# A minibinder against a bacterial DUF4406 domain

The surface covered by the starting binder was mostly one helix of the target, a bacterial DUF4406 domain-containing protein, along with the edge of another. It mixed charged side chains with small nonpolar patches, and the binder met it with its second and third helices.

Target sequence: MLYYTLATFSKTADMIIGVAGPYSADTEAQRQANLNRLNEAAAILLAKGHIPLIGINAALPVVDAAHVPDRYQAIMDISMAVIDKCEALLLIAESRGANMERDHILAKGLPVYYSIEEIPDRKI

Starting binder: KLSAKEKLELLVKLVKKLAEEKFGKDNPEAKKRFYALLRNFEKDAESMSGEELEAFVEFFVNIFASLFEKHGIDAEPKFKEVLKQ

Structure prediction before any mutation:
Amino acid sequence: MLYYTLATFSKTADMIIGVAGPYSADTEAQRQANLNRLNEAAAILLAKGHIPLIGINAALPVVDAAHVPDRYQAIMDISMAVIDKCEALLLIAESRGANMERDHILAKGLPVYYSIEEIPDRKI
Amino acid sequence: KLSAKEKLELLVKLVKKLAEEKFGKDNPEAKKRFYALLRNFEKDAESMSGEELEAFVEFFVNIFASLFEKHGIDAEPKFKEVLKQ
């Protein structure tokens, strides 16, 4: 069965793209707005035919359930592990954690995009 | 015993020294990449202190040790020597 033949048939290779940007803020409303920005950017990448991953989205439910001693470090460890599996990164804005993820990707010799317009559509 | 800030200063100097020795005029693209990444790390560290800077020093070592290894250079023992300080 060629279940995803049309989805995988492309003249431009799809990518697993990390989406990095600010999360931490003084208010829950701003933290939620930061998550919305990440999700909105990821949704556009998905529409372009790529596989978006957001490290903070993987981290928060786990860390909230685990009640760990160092919340920030646990979030960064999980987020970085997700980003390490990516083939590229979209940096939507700078922050301490997002910059570390960017530099991790740069050190692997992989591309960092600074705007969605730089990222080509996957052709079907 | 050195602070995280002092360790980072030594690590930065060590990365610059190794990049000059190994890439000098033979691989200017690698040298530029190392220096560009080093500038990013120095900028990020400016706002860090205490435990966060200690964790950042470990991140620095992991990144640059891996990067040198990709170029066939085993820098980890030299980095570990600084961390012992």
């Amino acid at each position: 069965m060629l279940y995803y033949t049309l989805a995988t048939f492309s003249k431009t290779a799809d990518m697993i793209i990390g989406v990095a940007g600010p999360y931490s803020a003084d208010t829950e409303a701003q933290r939620q707005a930061n998550l919305n920005r990440l999700n909105e950017a990821a949704a556009i990448l998905l529409a372009k035919g790529h596989i978006p991953l957001i490290g903070i989205n993987a981290a928060l439910p786990v860390v909230d359930a685990a009640h760990v001693p160092d919340r920030y470090q646990a979030i960064m460890d999980i987020s970085m592990a997700v980003i390490d599996k990516c083939e590229a990164l979209l940096l939507i804005a700078e922050s301490r954690g997002a910059n570390m993820e960017r530099d991790h990707i740069l050190a692997k010799g992989l591309p960092v995009y600074y705007s969605i317009e730089e990222i080509p559509d996957r052709k079907i | 015993k050195l602070s995280a800030k002092e360790k980072l200063e030594l690590l930065v100097k060590l990365v610059k020294k190794l990049a000059e020795e190994k890439f000098g005029k033979d691989n200017p693209e690698a040298k530029k990449r190392f220096y560009a990444l080093l500038r990013n790390f120095e900028k990020d560290a400016e706002s860090m202190s205490g435990e966060e800077l200690e964790a950042f020093v470990e991140f620095f070592v992991n990144i640059f040790a891996s990067l040198f290894e990709k170029h066939g250079i085993d820098a980890e023992p030299k980095f570990k020597e600084v961390l012992k300080q």

All structures and effects on binding described here were computed, and none has been tested by experiment. Each step mutated the best design so far and was compared with it.

## Step 1: D44A, A55K, I63H

It would seem that D44A, A55K and I63H left predicted affinity far lower. The binder's Asp44, on helix 2, had hydrogen-bonded to the target's Asn99 and formed a salt bridge with Arg102, neither of which an alanine side chain can do. On helix 3, Ala55 had grazed the target's Gln73 and Ile63 had rested against His104. The variant could not be placed reliably, and the blame could not be divided.

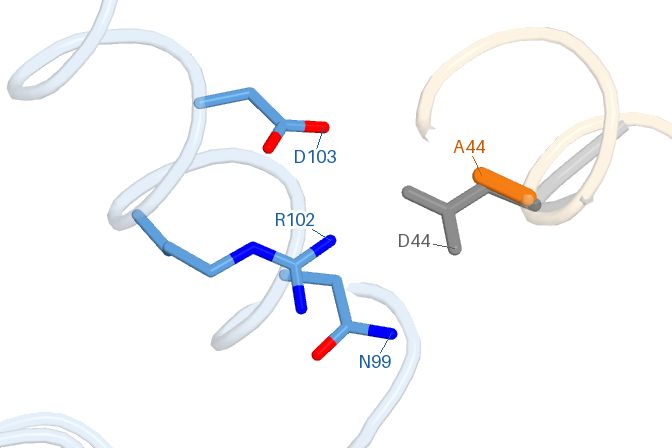
D44A overlaid on the earlier pose near Asn99, Arg102 and Asp103, with the old side chain gray, the new one orange and target residues blue. In every panel, a dashed line is a polar contact in that particular model; some don't hold up in repeat predictions, and the text doesn't count them.

## Step 2: F41Y, K43Q, A55E, F59P

Predicted engagement by the F41Y, K43Q, A55E, F59P variant waned sharply, leaving no dependable pose. The binder's Phe41 had lain against the target's Asp103, while Lys43 and Ala55 were peripheral. I suspected the proline most, since it removed a ring that covered the target's Met80 and Met100 and probably distorted helix 3.

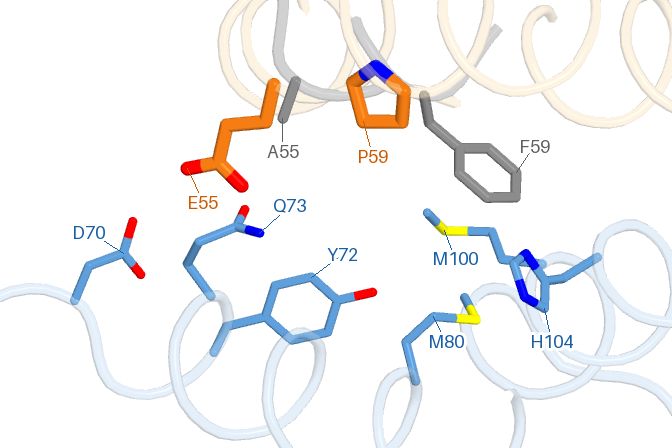
F59P and A55E overlaid on the earlier pose, with target residues including Gln73, Met80 and Met100.

## Step 3: L37M, D44H, A55N

For L37M, D44H and A55N, the predicted call was much reduced binding. The binder's Leu37, on helix 2, had sat against the target's Asp103 and Ala107. Methionine kept that position nonpolar, but histidine at 44 gave up the negative charge facing Arg102. That was a plausible cause, though no trustworthy pose emerged.

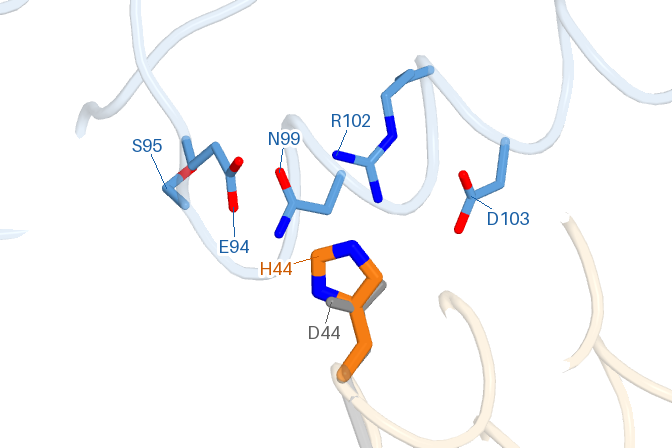
D44H overlaid on the earlier pose near the target's Asn99, Arg102 and Asp103.

## Step 4: R33D, D44N, E52F, A55E

The R33D, D44N, E52F, A55E variant lost a great deal of predicted affinity, and its placement was uncertain. The binder's Arg33 had hydrogen-bonded to the backbone of the target's Ala107, and Glu52 had paired with Arg96. Asparagine at 44 retained aspartate's shape without its charge, so the partners of both Arg96 and Arg102 were removed together.

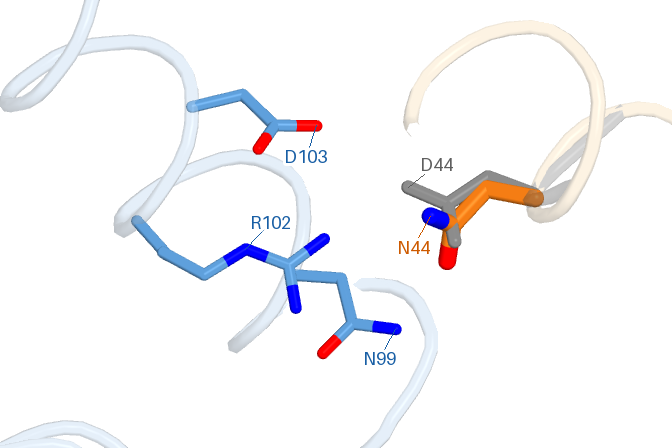
D44N overlaid on the earlier pose near the target's Asn99, Arg102 and Asp103.

## Step 5: L37N

Once L37N was introduced, the design became a far weaker binder in the model, with no convincing pose. Here the mutation stood alone. Leucine had covered the target's Asp103 and Ala107, and a shorter, polar amide was presumably a poor match for the alanine's methyl group.

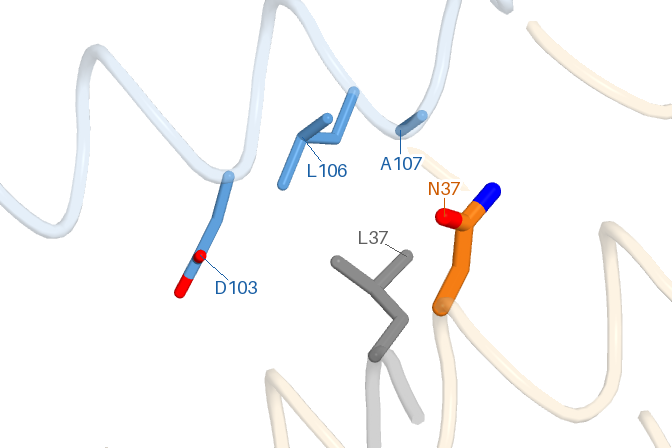
L37N beside the target's Asp103, Leu106 and Ala107.

## Step 6: I63L

Introduced into the binder, I63L gave a greatly improved predicted affinity. Isoleucine had leaned on the target's His104, whereas leucine settled against Asp103 and Ala107, the patch that the binder's Leu37 also used. Leucine branches farther from the backbone and suits a helix better, either of which may have helped. The binder's Asp44 also came near the like-charged Glu94 of the target. I63L was carried forward.

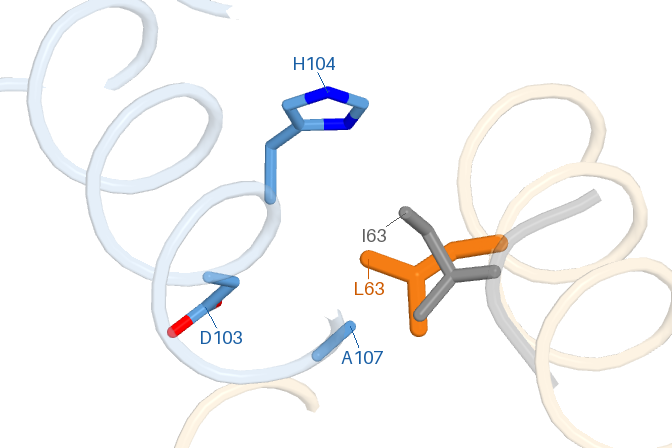
I63L beside the target's Asp103, His104 and Ala107.

## Step 7: D44W

D44W appeared to leave predicted affinity much lower, and the complex could not be modeled with confidence. Although the binder's Asp44 lay near the target's acidic Glu94 and Asp103, its bonds to Asn99 and Arg102 apparently mattered more. Tryptophan offered no charge and may also have been too bulky.

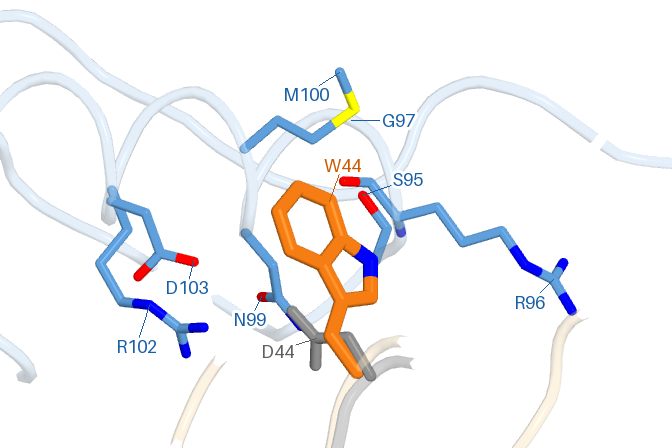
D44W overlaid on the earlier pose, with target residues including Asn99, Arg102 and Asp103.

## Step 8: R33I, L37F, K43Q, E52D

Modeled engagement by the R33I, L37F, K43Q, E52D variant fell steeply, and no reliable pose remained. The binder's Arg33 had only brushed the end of the target helix, but Lys43 had been paired with the target's Glu94 and Glu52 with Arg96. Glutamine removed a charge, aspartate shortened a reach, and phenylalanine may have crowded Ala107. Any of these could have contributed.

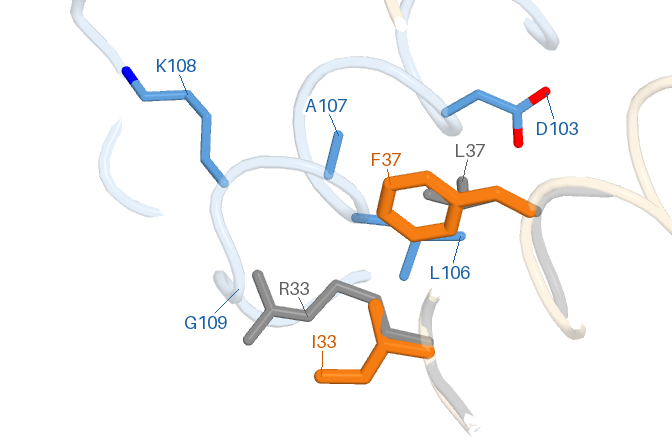
L37F and R33I overlaid on the earlier pose near the target's Asp103 and Leu106 through Gly109.

## Step 9: L67K

The prediction for L67K was a large reduction in binding. The binder's Leu67, on helix 3, had made only glancing contact with the target's Ala107, yet the lysine variant found no secure placement. A charge was perhaps unwelcome beside that nonpolar patch, or it disturbed the binder's own packing.

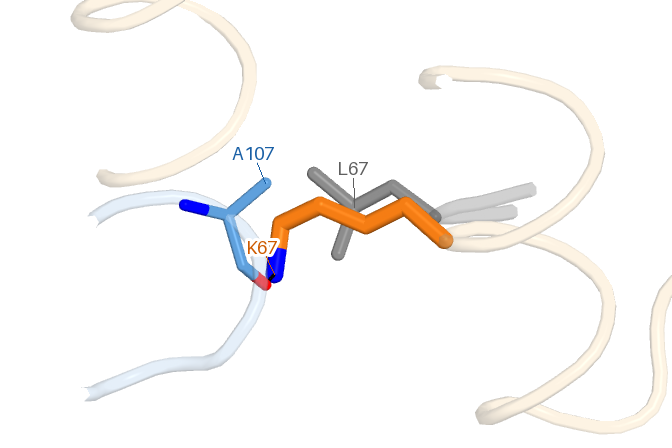
L67K beside the target's Ala107.

## Step 10: R33Y, F41R, F59M, L63V

The R33Y, F41R, F59M, L63V variant gave up much of its expected affinity and had no well-defined pose. The binder's Arg33 had been marginal, but arginine at 41 replaced a ring next to the target's Asp103, methionine at 59 replaced the ring over Met80 and Met100, and valine shortened the side chain reaching Ala107. Lost nonpolar packing seemed a likely explanation.

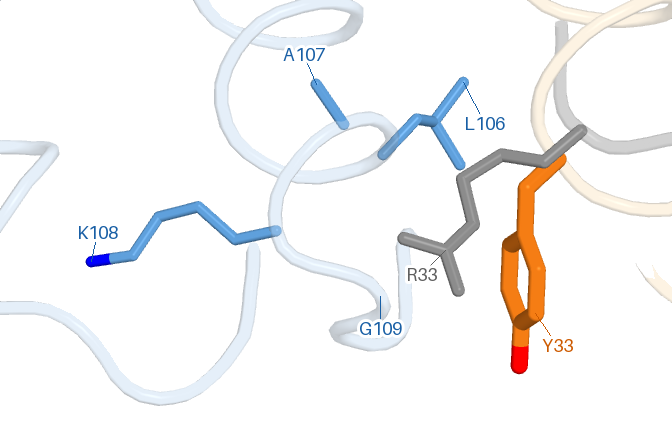
R33Y overlaid on the earlier pose near the target's Leu106 through Gly109.

## Step 11: S3T, A19V, L67M

With S3T, A19V and L67M, the design became a tighter binder in the prediction. The binder's Met67 rested properly on the target's Ala107, which leucine had only skimmed, and Arg33 now lay against the target's Gly109. Methionine's flexible reach was an appealing explanation. Positions 3 and 19 made no lasting target contact, but indirect effects could not be excluded. All three mutations were kept.

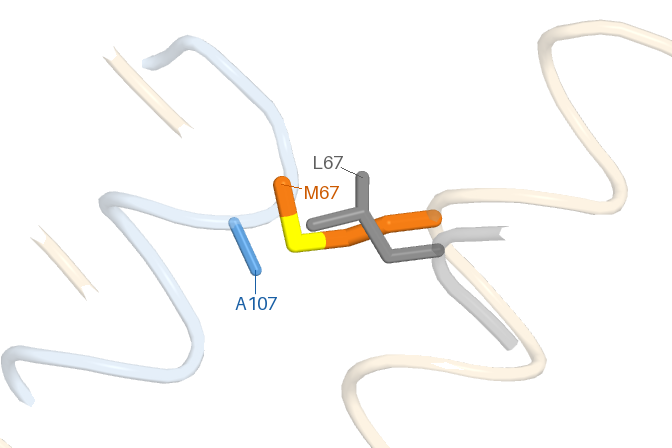
L67M beside the target's Ala107.

## Step 12: M67Q

M67Q gave a badly compromised predicted affinity. Glutamine still lay against the target's Ala107, and the binder's Arg33 even regained its hydrogen bond to that residue's backbone, so the contacts alone did not explain the loss. Taken with L67K, it suggested that position 67 needed nonpolar character as well as length.

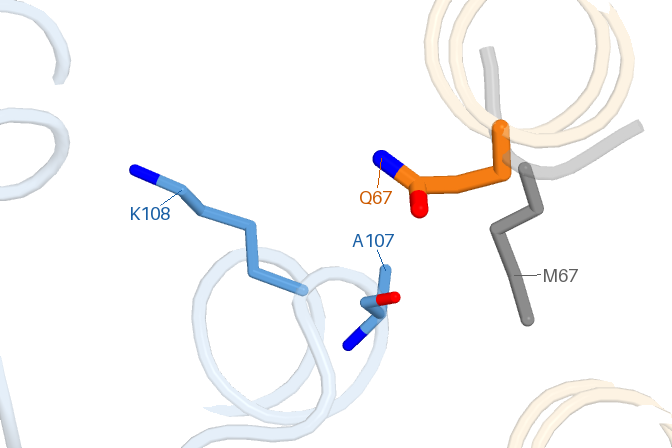
M67Q beside the target's Ala107 and Lys108.

## Step 13: K1S, K43R, A55E, K84N

Together, K1S, K43R, A55E and K84N seemed to leave predicted affinity higher. The binder's Glu55 formed a salt bridge with the target's Arg96, which alanine had scarcely reached. Arg43 lost lysine's faint contact with Glu94, and positions 1 and 84 stayed clear of the target. The binder's Phe59 also took over from Phe41 against Asp103. The bridge may have helped, but it was not tested alone here. All four mutations were carried forward.

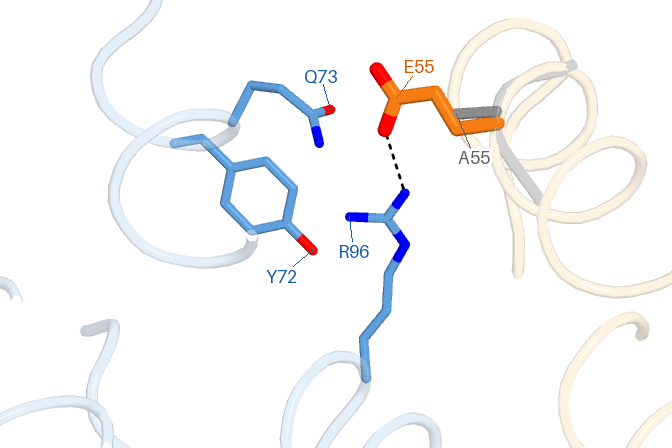
A55E beside the target's Tyr72, Gln73 and Arg96.

## Step 14: K22N

Predicted engagement by the K22N variant persisted essentially unchanged. Neither lysine nor asparagine at this helix 1 position made steady contact with the target, which fitted the outcome. The binder's Arg33 picked up packing against the target's Ala107 without evident benefit, and the mutation was not kept.

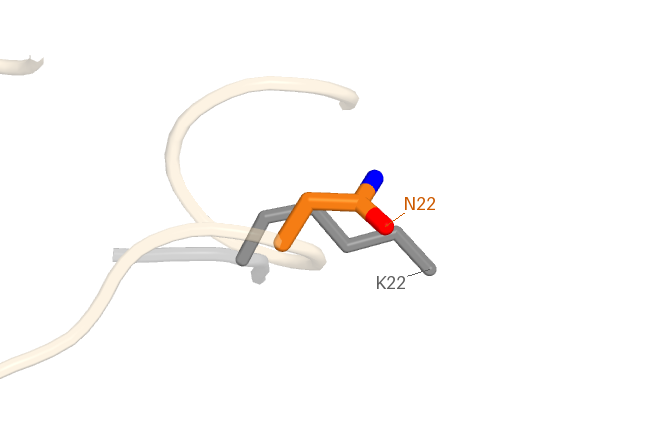
K22N, with no target residue close enough to be drawn.

## Step 15: E55M

For E55M, the computed call was little or no effect on binding. The binder gave up the bridge from position 55 to the target's Arg96, and methionine lay against Tyr72 and Met100 instead. Either one interaction paid for the other, or the position mattered little. Glu55 stayed.

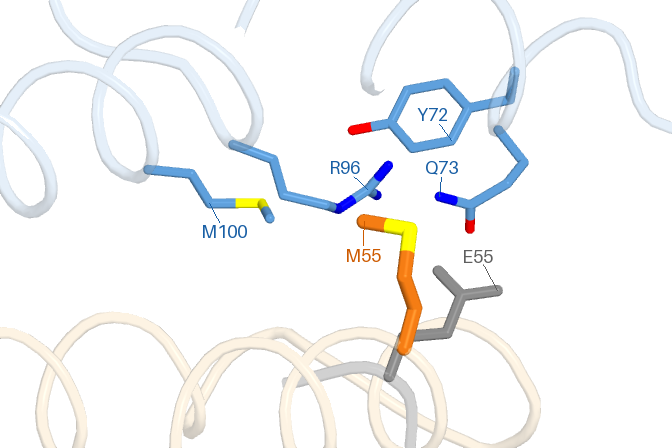
E55M beside the target's Tyr72, Gln73, Arg96 and Met100.

## Step 16: K25G, R43K, E55G, H71Y

The K25G, R43K, E55G, H71Y variant roughly kept its predicted affinity and was not adopted. The binder's positions 25 and 71 stayed off the target, and Lys43 just reached the target's Glu94. Glycine at 55 lost the Arg96 bridge and put nothing in its place. Unless the other mutations compensated, that bridge was dispensable, which cautioned against crediting it for step 13.

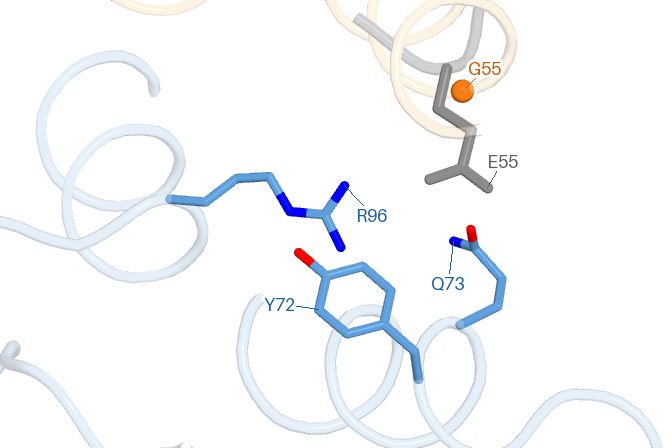
E55G beside the target's Tyr72, Gln73 and Arg96.

## The final design

The best design overall came from step 13 and carried K1S, S3T, A19V, K43R, A55E, I63L, L67M and K84N. It was predicted to bind far better than the starting design, with a confidently modeled interface.

Final binder: SLTAKEKLELLVKLVKKLVEEKFGKDNPEAKKRFYALLRNFERDAESMSGEELEEFVEFFVNLFASMFEKHGIDAEPKFKEVLNQ

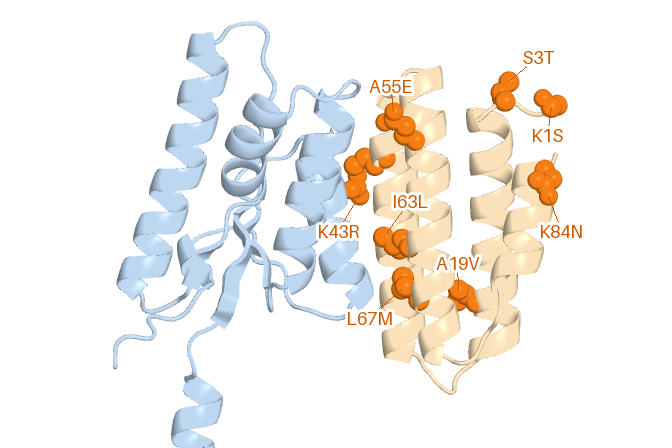
The final complex, with the target pale blue, the binder pale orange and the side chains that differ from the start as orange spheres.

## What this target wants from a binder

Above all, the predictions favored nonpolar side chains around the target's Asp103 and Ala107: leucine at binder positions 37 and 63, and methionine at 67. Leucine outperformed isoleucine at 63, while asparagine at 37 and lysine or glutamine at 67 were each very costly alone. Phe59 covered the neighboring Met100, though it was only ever replaced alongside other mutations.

The predictions also favored aspartate at binder position 44, bonded to the target's Asn99 and Arg102, with the binder's Asn40 hydrogen-bonding to Asp103 nearby. Every variant lacking Asp44 fared far worse, although only tryptophan was tried alone. The binder's Met48, Glu52 and Glu55 met the target's Arg96, but position 55 also tolerated methionine and, among other changes, glycine.

On these predictions, the things to avoid were polar or charged side chains against Ala107, loss of the small acidic residue facing Arg102, and probably proline within helix 3.